A tryptophan on a short helix marks this site on monoacylglycerol lipase from Haliscomenobacter, a largely hydrophobic patch that runs into the following loop. The binder is a 76-residue minibinder. All structures here are predicted, and the binding verdicts are computed from them, not measured.

Target: MPAPRTLYLNTSDNVNLRCLVWDHVEPRAVIALVHGMGEHCARYTHVADYFNQQGYALMAYDQRGHGESGGPRGHSPSFDALLDDLALFLRKVEKEYPNTPIVLYGHSMGGNVVLNYTLRRKPAIRGLVASSPWIELAFAPPAWKVSAGRWLKVLIPKLSMLNELDIKFISRDPQVVAAYQKDPLVHTRITPSMGYEMMQAASWLNTFVGEMPVPTLLFHGTEDGLTSHLASRAFAQRVQGPLTFVEYQGLYHETHNEPEKAEVLARINAWLDEIL

Starting binder: KKYEIIFTLRPISSKKLSPAEEKRAELIAAVFAKLLAEIADEGDEKGLKYFASLAKDYFKDSYDLELDIERIEIDD

Predicted structure:
């Protein structure tokens, strides 16, 4: 598979966003992908290659504070800044592939972002894929971390802190965990501003009642130690509209990087066939 | 068990802080001390070590101040 094209977007607050494009001639749709906390979009090369072979173009960006994009590591000044970045990215997707359906695909923190974006801004997309979305953490953060986020966001919102995610839960495949640890573009940092804003955005999803405006595929591994599959199940039960919920028994957080990843990707593709 | 956290901030160099910088440093120190006491009250010794180190680095890097931390056990 050829290497992806690199593009850059500059936000209104002067953050440079690195984008990767896996081109396809006359694609069935463009998959617009949003990665999770601490990672970057190049970690999805095998996902992009799979969908490229199925007749899709795929575009992704490193979110602010991640990968080769600008901003302090793991920082955003607000949740709206993350949504505005996605809006800017989707305008670029439309320019690169005019008159082509767009399917939005977010994992973890990116799952939270794409769900919030779709529910709040109702974009002209064909469908939505939410992978292990951050609706609720799979663990109770200690009270002092909640206090720290609340107080330090006000006083030193850019303080670089460890995100304290237990990376053993990203995949049962030890080679995936080892590669994550060795990846120089992966970080374990978060700021009080980012942490607070993400918790508020997750709480909003966790209490949301309403209708999904587009066909939605939501899936989660049942042994995810980072984000709660039970919160995903409860979300699916609360919302109206065309939503398919899949639980992957025994899988950890990055289902697309689990030993069963071929099954996970094939299920997404089958769902895409249904909605396109 | 309950704890109080006492911060002592000392200059590392001869660089002087403005009154506004000094007031801000004192406010942030009070918040850090309160948070460290919460961690100590929860019995999270690993978290306490981490957050204490974070506070020390912050004051060194942002204000050129050395932070000494004293933990005092109190009756609850």
């Amino acid at each position: 598979m050829p290497a992806p094209r690199t593009l850059y977007l500059n936000t209104s607050d002067n953050v440079n966003l690195r984008c990767l494009v896996w081109d396809h001639v006359e694609p069935r749709a463009v998959i617009a992908l949003v990665h999770g906390m601490g990672e970057h979009c190049a970690r999805y090369t095998h996902v992009a290659d799979y969908f490229n072979q199925q007749g899709y173009a795929l575009m992704a960006y490193d979110q602010r504070g991640h990968g080769e994009s600008g901003g302090p590591r793991g920082h955003s000044p607000s949740f709206d800044a993350l949504l505005d970045d996605l809006a800017l990215f989707l305008r670029k997707v439309e320019k690169e592939y005019p008159n082509t359906p767009i399917v939005l695909y977010g994992h973890s923190m990116g799952g939270n972002v794409v769900l919030n974006y779709t529910l709040r801004r109702k974009p002209a997309i064909r469908g939505l894929v939410a992978s292990s979305p951050w609706i609720e953490l799979a663990f109770a953060p200690p009270a002092w971390k909640v206090s720290a986020g609340r107080w330090l966001k006000v006083l030193i919102p850019k303080l670089s802190m460890l995100n304290e995610l237990d990376i053993k839960f990203i995949s049962r495949d030890p080679q995936v965990v080892a590669a994550y640890q060795k990846d120089p573009l992966v970080h374990t940092r978060i700021t009080p501003s980012m942490g607070y804003e993400m918790m508020q955005a997750a709480s909003w999803l966790n209490t949301f009642v309403g209708e999904m405006p587009v066909p939605t595929l939501l899936f989660h591994g049942t042994e995810d130690g980072l984000t709660s599959h039970l919160a995903s199940r409860a979300f699916a039960q609360r919302v109206q509209g065309p939503l398919t919920f899949v639980e992957y028994q025994g899988l950890y957080h990055e289902t697309h990087n689990e030993p069963e990843k071929a099954e996970v990707l094939a299920r997404i593709n089958a769902w895409l066939d249904e909605i396109l | 068990k309950k704890y109080e956290i006492i911060f002592t901030l000392r200059p590392i160099s001869s660089k002087k802080l403005s009154p506004a910088e000094e007031k801000r440093a004192e406010l942030i120190a009070a918040v850090f001390a309160k948070l460290l006491a919460e961690i100590a009250d929860e019995g999270d010794e690993k978290g306490l070590k981490y957050f204490a180190s974070l506070a020390k680095d912050y004051f060194k890097d942002s204000y050129d101040l050395e932070l000494d931390i004293e933990r005092i056990e109190i009756d609850d």

That tryptophan is the target's Trp144, initially surrounded by binder Ile39, Glu42, Asp44 and Phe51. The binder's first helix follows the target from there to Leu155 and Ile156, while its second also reaches target Leu159, Met161 and Leu162. Every swap is in the binder, and each mutant is compared with the parent, the best design so far.

## Mutant 1

Q: Does Leu35→Lys + Glu38→Arg + Ile39→Leu + Tyr50→Gln compromise binding?

A: Yes, predicted binding is severely compromised, and no reliable pose emerges. In the parent, Leu35 rests against target Ser147, Ala148 and Leu152, and Tyr50 holds target Leu162. Burying a charge or losing that ring could be costly, but no swap is isolated.

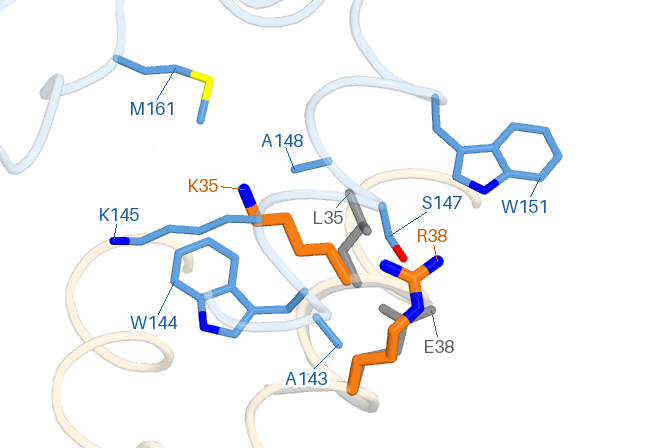
Leu35→Lys + Glu38→Arg laid onto the parent's pose, with old side chains gray, new ones orange and target residues, including Trp144, Ser147 and Ala148, blue. Throughout, dashed lines are the polar contacts of just the one model drawn; the text goes by what most predictions agree on, which may be fewer bonds.

## Mutant 2

Q: Does Glu38→Leu + Glu42→Lys + Asp44→Glu + Tyr58→Leu enhance binding?

A: No, it sharply reduces predicted binding and leaves the binder's placement uncertain. The parent's three acidic residues hydrogen-bond to target Ser147 and Trp144, while its Tyr58 covers target Ile156 and Leu159. Disturbing both ends of the interface may be too much.

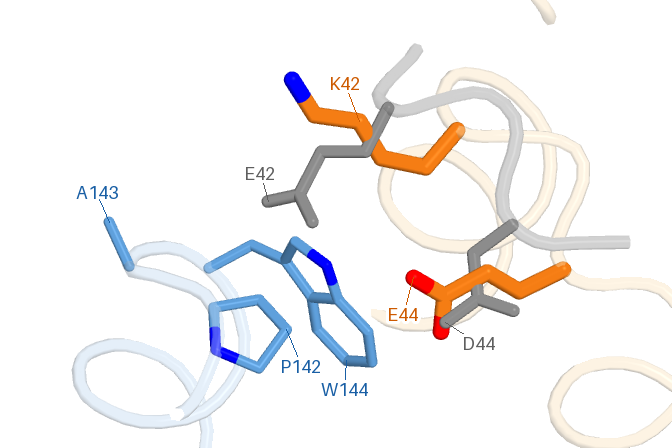
Glu42→Lys + Asp44→Glu beside target Pro142, Ala143 and Trp144.

## Mutant 3

Q: Is Glu38→Gln worth synthesizing for tighter binding?

A: Likely yes: predicted binding improves, and this becomes the parent. On the first helix, Gln38 keeps the hydrogen bond to target Ser147, adds one to the backbone of Ala143 and leans against Trp144. Unlike a charged carboxylate, an amide can donate a hydrogen bond, and it is probably easier to bury beside a tryptophan.

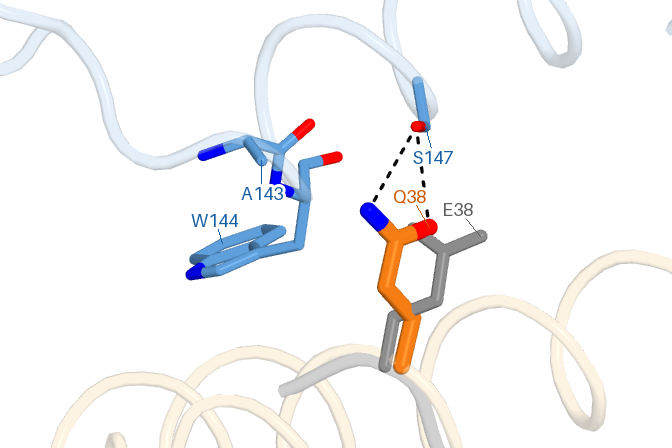
Glu38→Gln with target Ala143, Trp144 and Ser147.

## Mutant 4

Q: Better, worse or tie for Val31→Tyr + Ile39→Leu + Tyr50→Ser + Phe51→Asn?

A: Far worse in the prediction, with no trustworthy pose. On the parent's second helix, Tyr50 meets target Leu162, and Phe51 meets target Trp144, Leu152 and Met161. Small polar replacements probably cover this greasy surface poorly, though the other swaps may contribute.

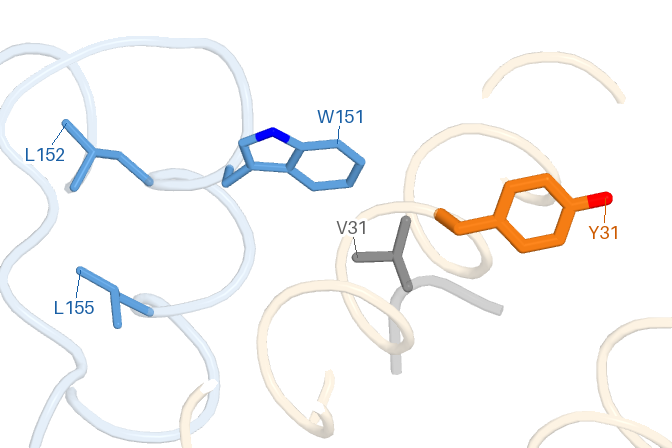
Val31→Tyr near target Trp151, Leu152 and Leu155.

## Mutant 5

Q: Does Lys15→Arg compromise binding?

A: No, predicted binding is intact, and the parent stays. This loop position keeps its positive charge and has no lasting contact with the target either way.

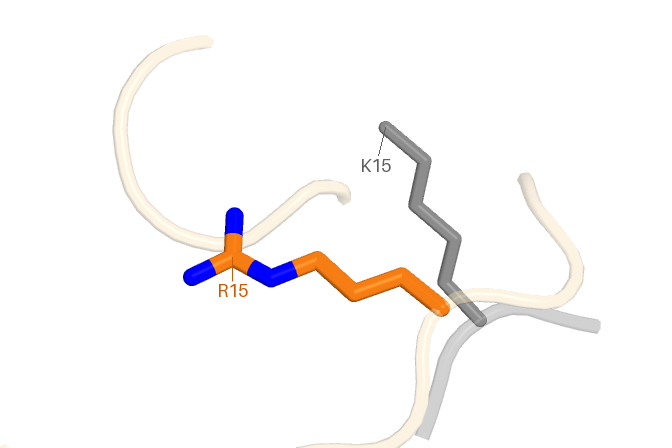
Lys15→Arg, with no target residue close enough to draw.

## Mutant 6

Q: Does Val31→Tyr + Leu54→Ile enhance binding?

A: No, it reduces predicted binding. Binder Tyr31 keeps target Leu155 and adds Trp151, but binder Leu27 and Ile28 lose their hold on Leu155. Binder Ile54 retains target Leu159 and drops Met161. The bulky ring may displace its neighbours, or isoleucine's branching may shorten its reach.

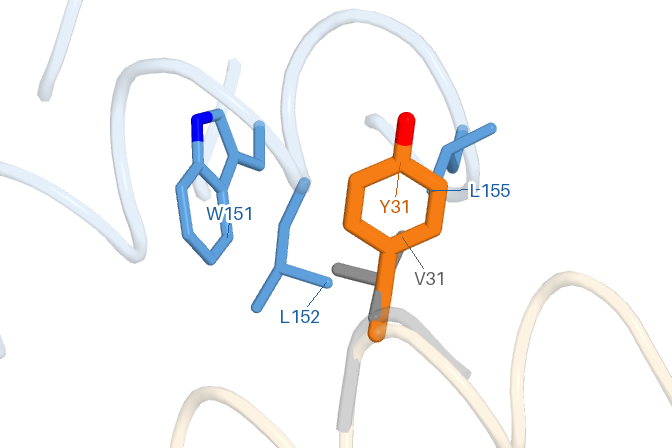
Val31→Tyr against target Trp151, Leu152 and Leu155.

## Mutant 7

Q: Is Ile39→Ala + Leu48→Val + Phe51→Leu + Asp68→Asn worth making for tighter binding?

A: Likely yes: it is predicted to bind better, and all four swaps carry forward. The smaller Ala39 and Leu51 still touch target Trp144, although position 51 gives up target Leu152 and Met161. Binder positions 48 and 68 make no stable contact.

Along the first helix, Val31 trades target Leu155 for Leu152, and Lys34 and Leu35 gain target Trp151. Binder Leu27 loses target Leu155, and Gln38 loses its hydrogen bond to target Ala143. Less bulk around Trp144 may let the helix settle differently, but no single swap earns the credit.

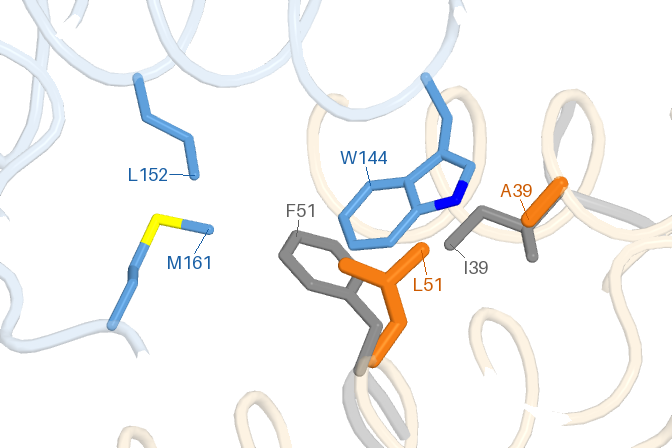
Phe51→Leu + Ile39→Ala with target Trp144, Leu152 and Met161.

## Mutant 8

Q: Better, worse or tie for Asp76→Asn?

A: A predicted tie, so the parent stays. The binder's terminal residue has no persistent target contact in either form. Binder Phe32 loses touch with target Leu159 at no apparent cost.

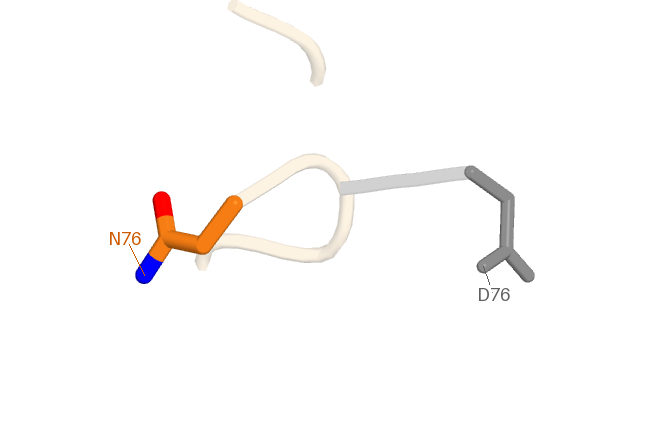
Asp76→Asn, with the parent laid onto the new pose and no target residue in drawing range.

## Mutant 9

Q: Does Arg24→Lys + Gln38→Glu + Ala39→Ile + Asp44→Ser compromise binding?

A: Yes, predicted binding falls steeply. Binder Lys24 preserves the hydrogen bond to the target's Leu155 backbone, and Ile39 still meets target Trp144. However, Glu38 only grazes target Trp144 and Ser147, and Ser44 loses the binder loop's hydrogen bond to Trp144. Binder Lys34 and Leu35 also let go of target Trp151. Restoring the charge at 38 probably contributes, given Mutant 3.

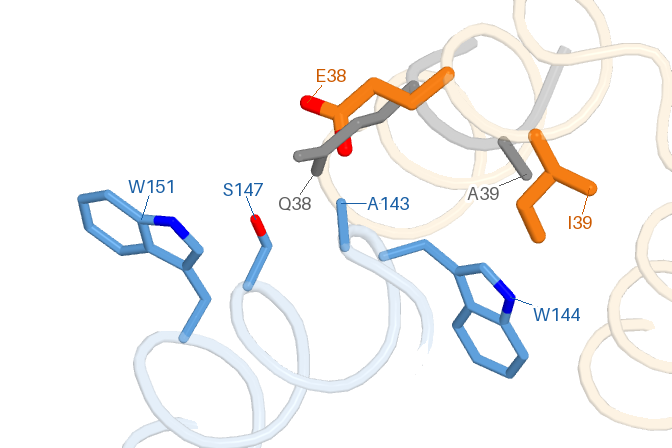
Gln38→Glu + Ala39→Ile beside target Ala143, Trp144, Ser147 and Trp151.

## Mutant 10

Q: Does Glu42→Tyr + Tyr50→Trp enhance binding?

A: No, it greatly reduces modelled binding. Binder Tyr42 lies against target Pro142 and Trp144 but lacks glutamate's hydrogen bond to the Trp144 backbone. Binder Trp50 meets target Trp144 and Met161, losing both the packing and the backbone hydrogen bond at Leu162. Larger rings apparently cannot make up for these polar anchors.

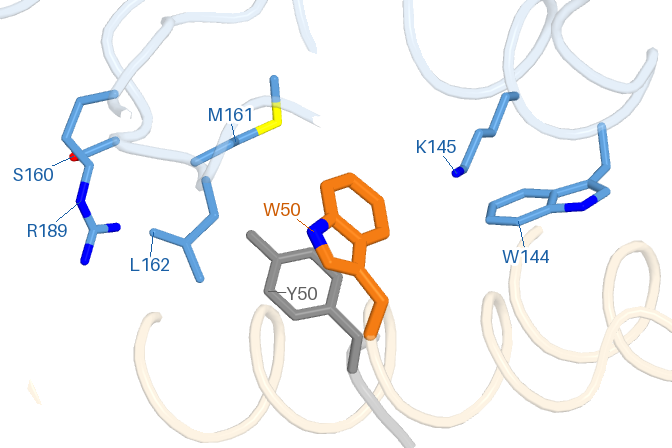
Tyr50→Trp among target residues including Trp144, Met161 and Leu162.

## Mutant 11

Q: Is Ile5→Phe + Phe7→Pro worth synthesizing for tighter binding?

A: Likely yes: computed binding improves, and the pair joins the parent. Both positions lie in the binder's first strand, without stable target contact before or after. The contacts do not explain the gain.

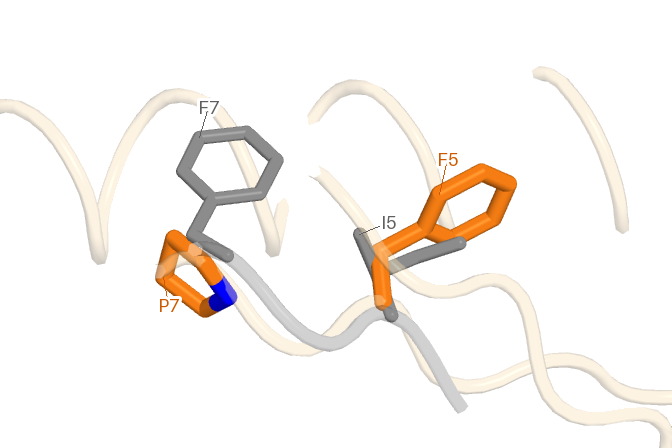
Ile5→Phe + Phe7→Pro, with no target residue near enough to show.

## Mutant 12

Q: Better, worse or tie for Leu27→Val + Leu54→Trp?

A: Far worse, by prediction. Binder Val27 settles against target Leu155, which leucine only brushes. Binder Trp54 keeps target Leu159 and Met161 and adds a hydrogen bond to the Ser160 backbone. These contacts leave the loss unexplained, although tryptophan may fit awkwardly against this loop.

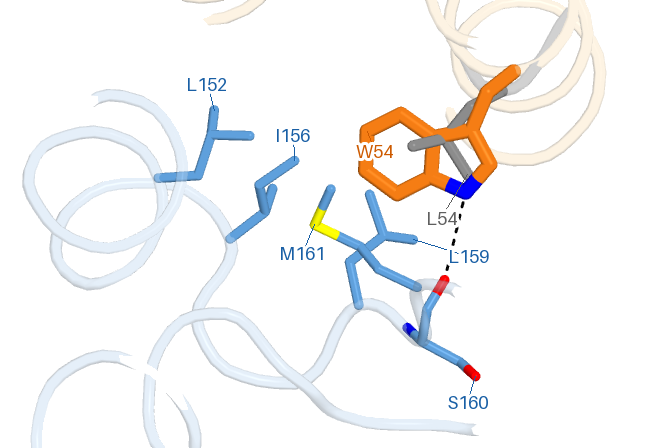
Leu54→Trp by target residues including Leu159, Ser160 and Met161.

## Mutant 13

Q: Does Ile28→Met + Leu51→Tyr compromise binding?

A: Yes, predicted binding suffers badly, with no dependable pose. The parent's Ile28 sits on target Leu155 and Ile156, and its Leu51 on target Trp144. Flexible methionine may hold less firmly, or tyrosine may push a hydroxyl into a hydrophobic space that accepted phenylalanine in earlier parents.

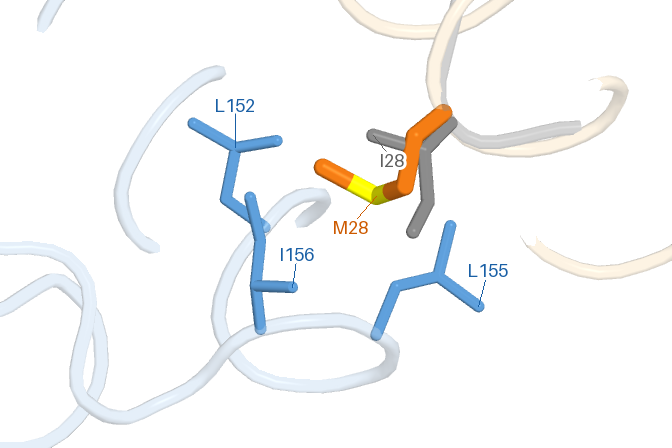
Ile28→Met laid onto the parent's pose, near target Leu152, Leu155 and Ile156.

## Mutant 14

Q: Does Gln38→Met enhance binding?

A: No, predicted binding is essentially unaltered, so Gln38 stays. Methionine loses the hydrogen bond to target Ser147 but nestles against Ala143, Trp144, Ser147 and Trp151. Packing seems able to replace that bond, suggesting that a neutral side chain that fits matters more here than the amide itself.

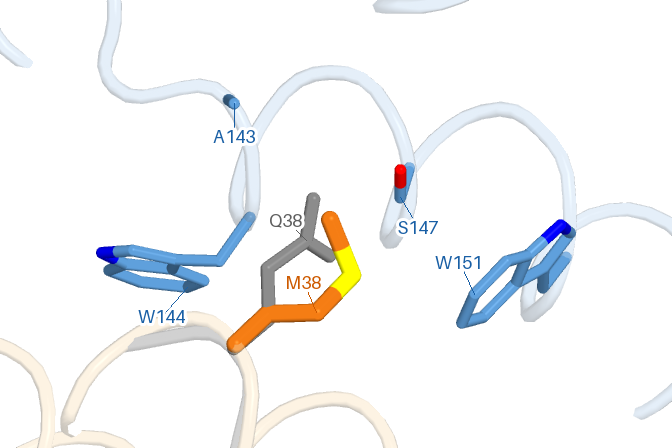
Gln38→Met with target Ala143, Trp144, Ser147 and Trp151.

## Mutant 15

Q: Is Ser18→Thr + Ser62→Ala worth making for tighter binding?

A: Probably not; predicted binding looks unchanged, and the parent stays. These mild swaps, in a loop and the second helix respectively, involve no sustained target contact.

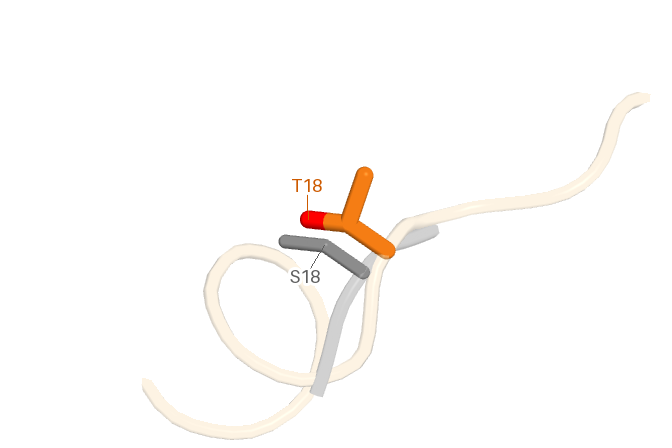
Ser18→Thr, with no target residue close enough to appear.

## Mutant 16

Q: Better, worse or tie for Leu35→Pro + Leu51→Ile?

A: Far worse in modelled binding. Binder Leu35 spans target Ser147, Ala148, Trp151 and Leu152, whereas proline reaches only Ala148. Binder Ile51 still touches target Trp144. Proline, which also tends to disrupt helices, is the likelier cause, though it is not tested alone.

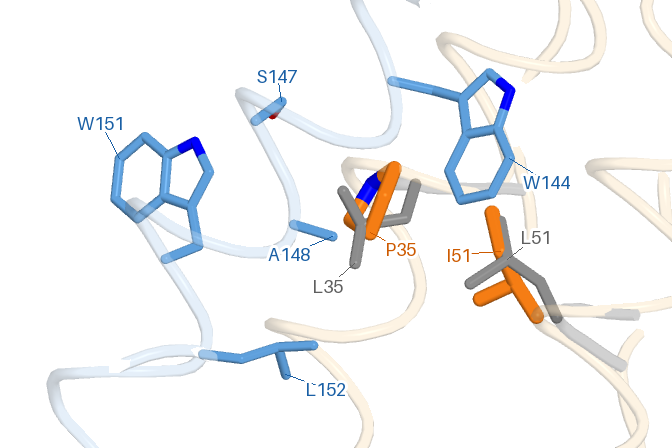
Leu35→Pro + Leu51→Ile with target Trp144, Ser147, Ala148, Trp151 and Leu152.

## What this target wants

The best design is Mutant 11, predicted to bind far better than the start. It carries Ile5→Phe + Phe7→Pro + Glu38→Gln + Ile39→Ala + Leu48→Val + Phe51→Leu + Asp68→Asn.

Final binder: KKYEFIPTLRPISSKKLSPAEEKRAELIAAVFAKLLAQAADEGDEKGVKYLASLAKDYFKDSYDLELNIERIEIDD

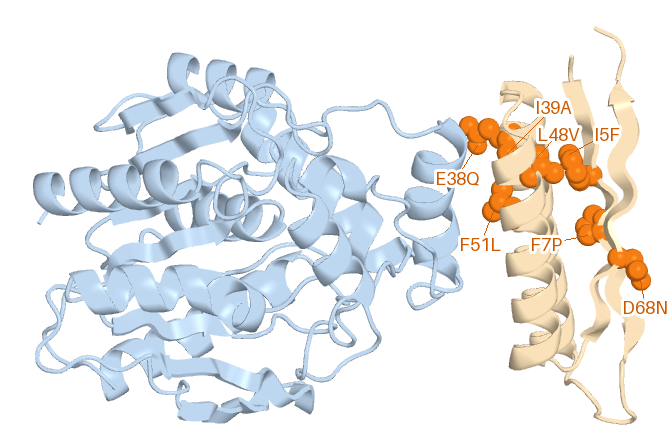
The final complex, with the target pale blue, the binder pale orange and side chains that differ from the start as orange spheres.

The predictions favor a hydrophobic face with polar anchors. On the binder's first helix, nonpolar Ile28, Val31, Phe32 and Leu35 cover the target from Ser147 to Ile156. On the second, Leu54 and Tyr58 cover target Ile156, Leu159 and Met161. Binder Arg24, Glu42 and Tyr50 hydrogen-bond to the target's backbone, and Asp44 to target Trp144.

Around that tryptophan, the predictions favor neutral glutamine or methionine at binder position 38, the clearest lesson from single swaps. Compact Ala39 and Leu51 are favored as part of a group.

They disfavor glutamate at 38. The other warnings come from combined swaps and are less certain: avoid charge or proline at 35, bulky rings at 31 or 54, small polar residues at 50 and 51, and replacements that give up the hydrogen bonds at 42, 44 or 50.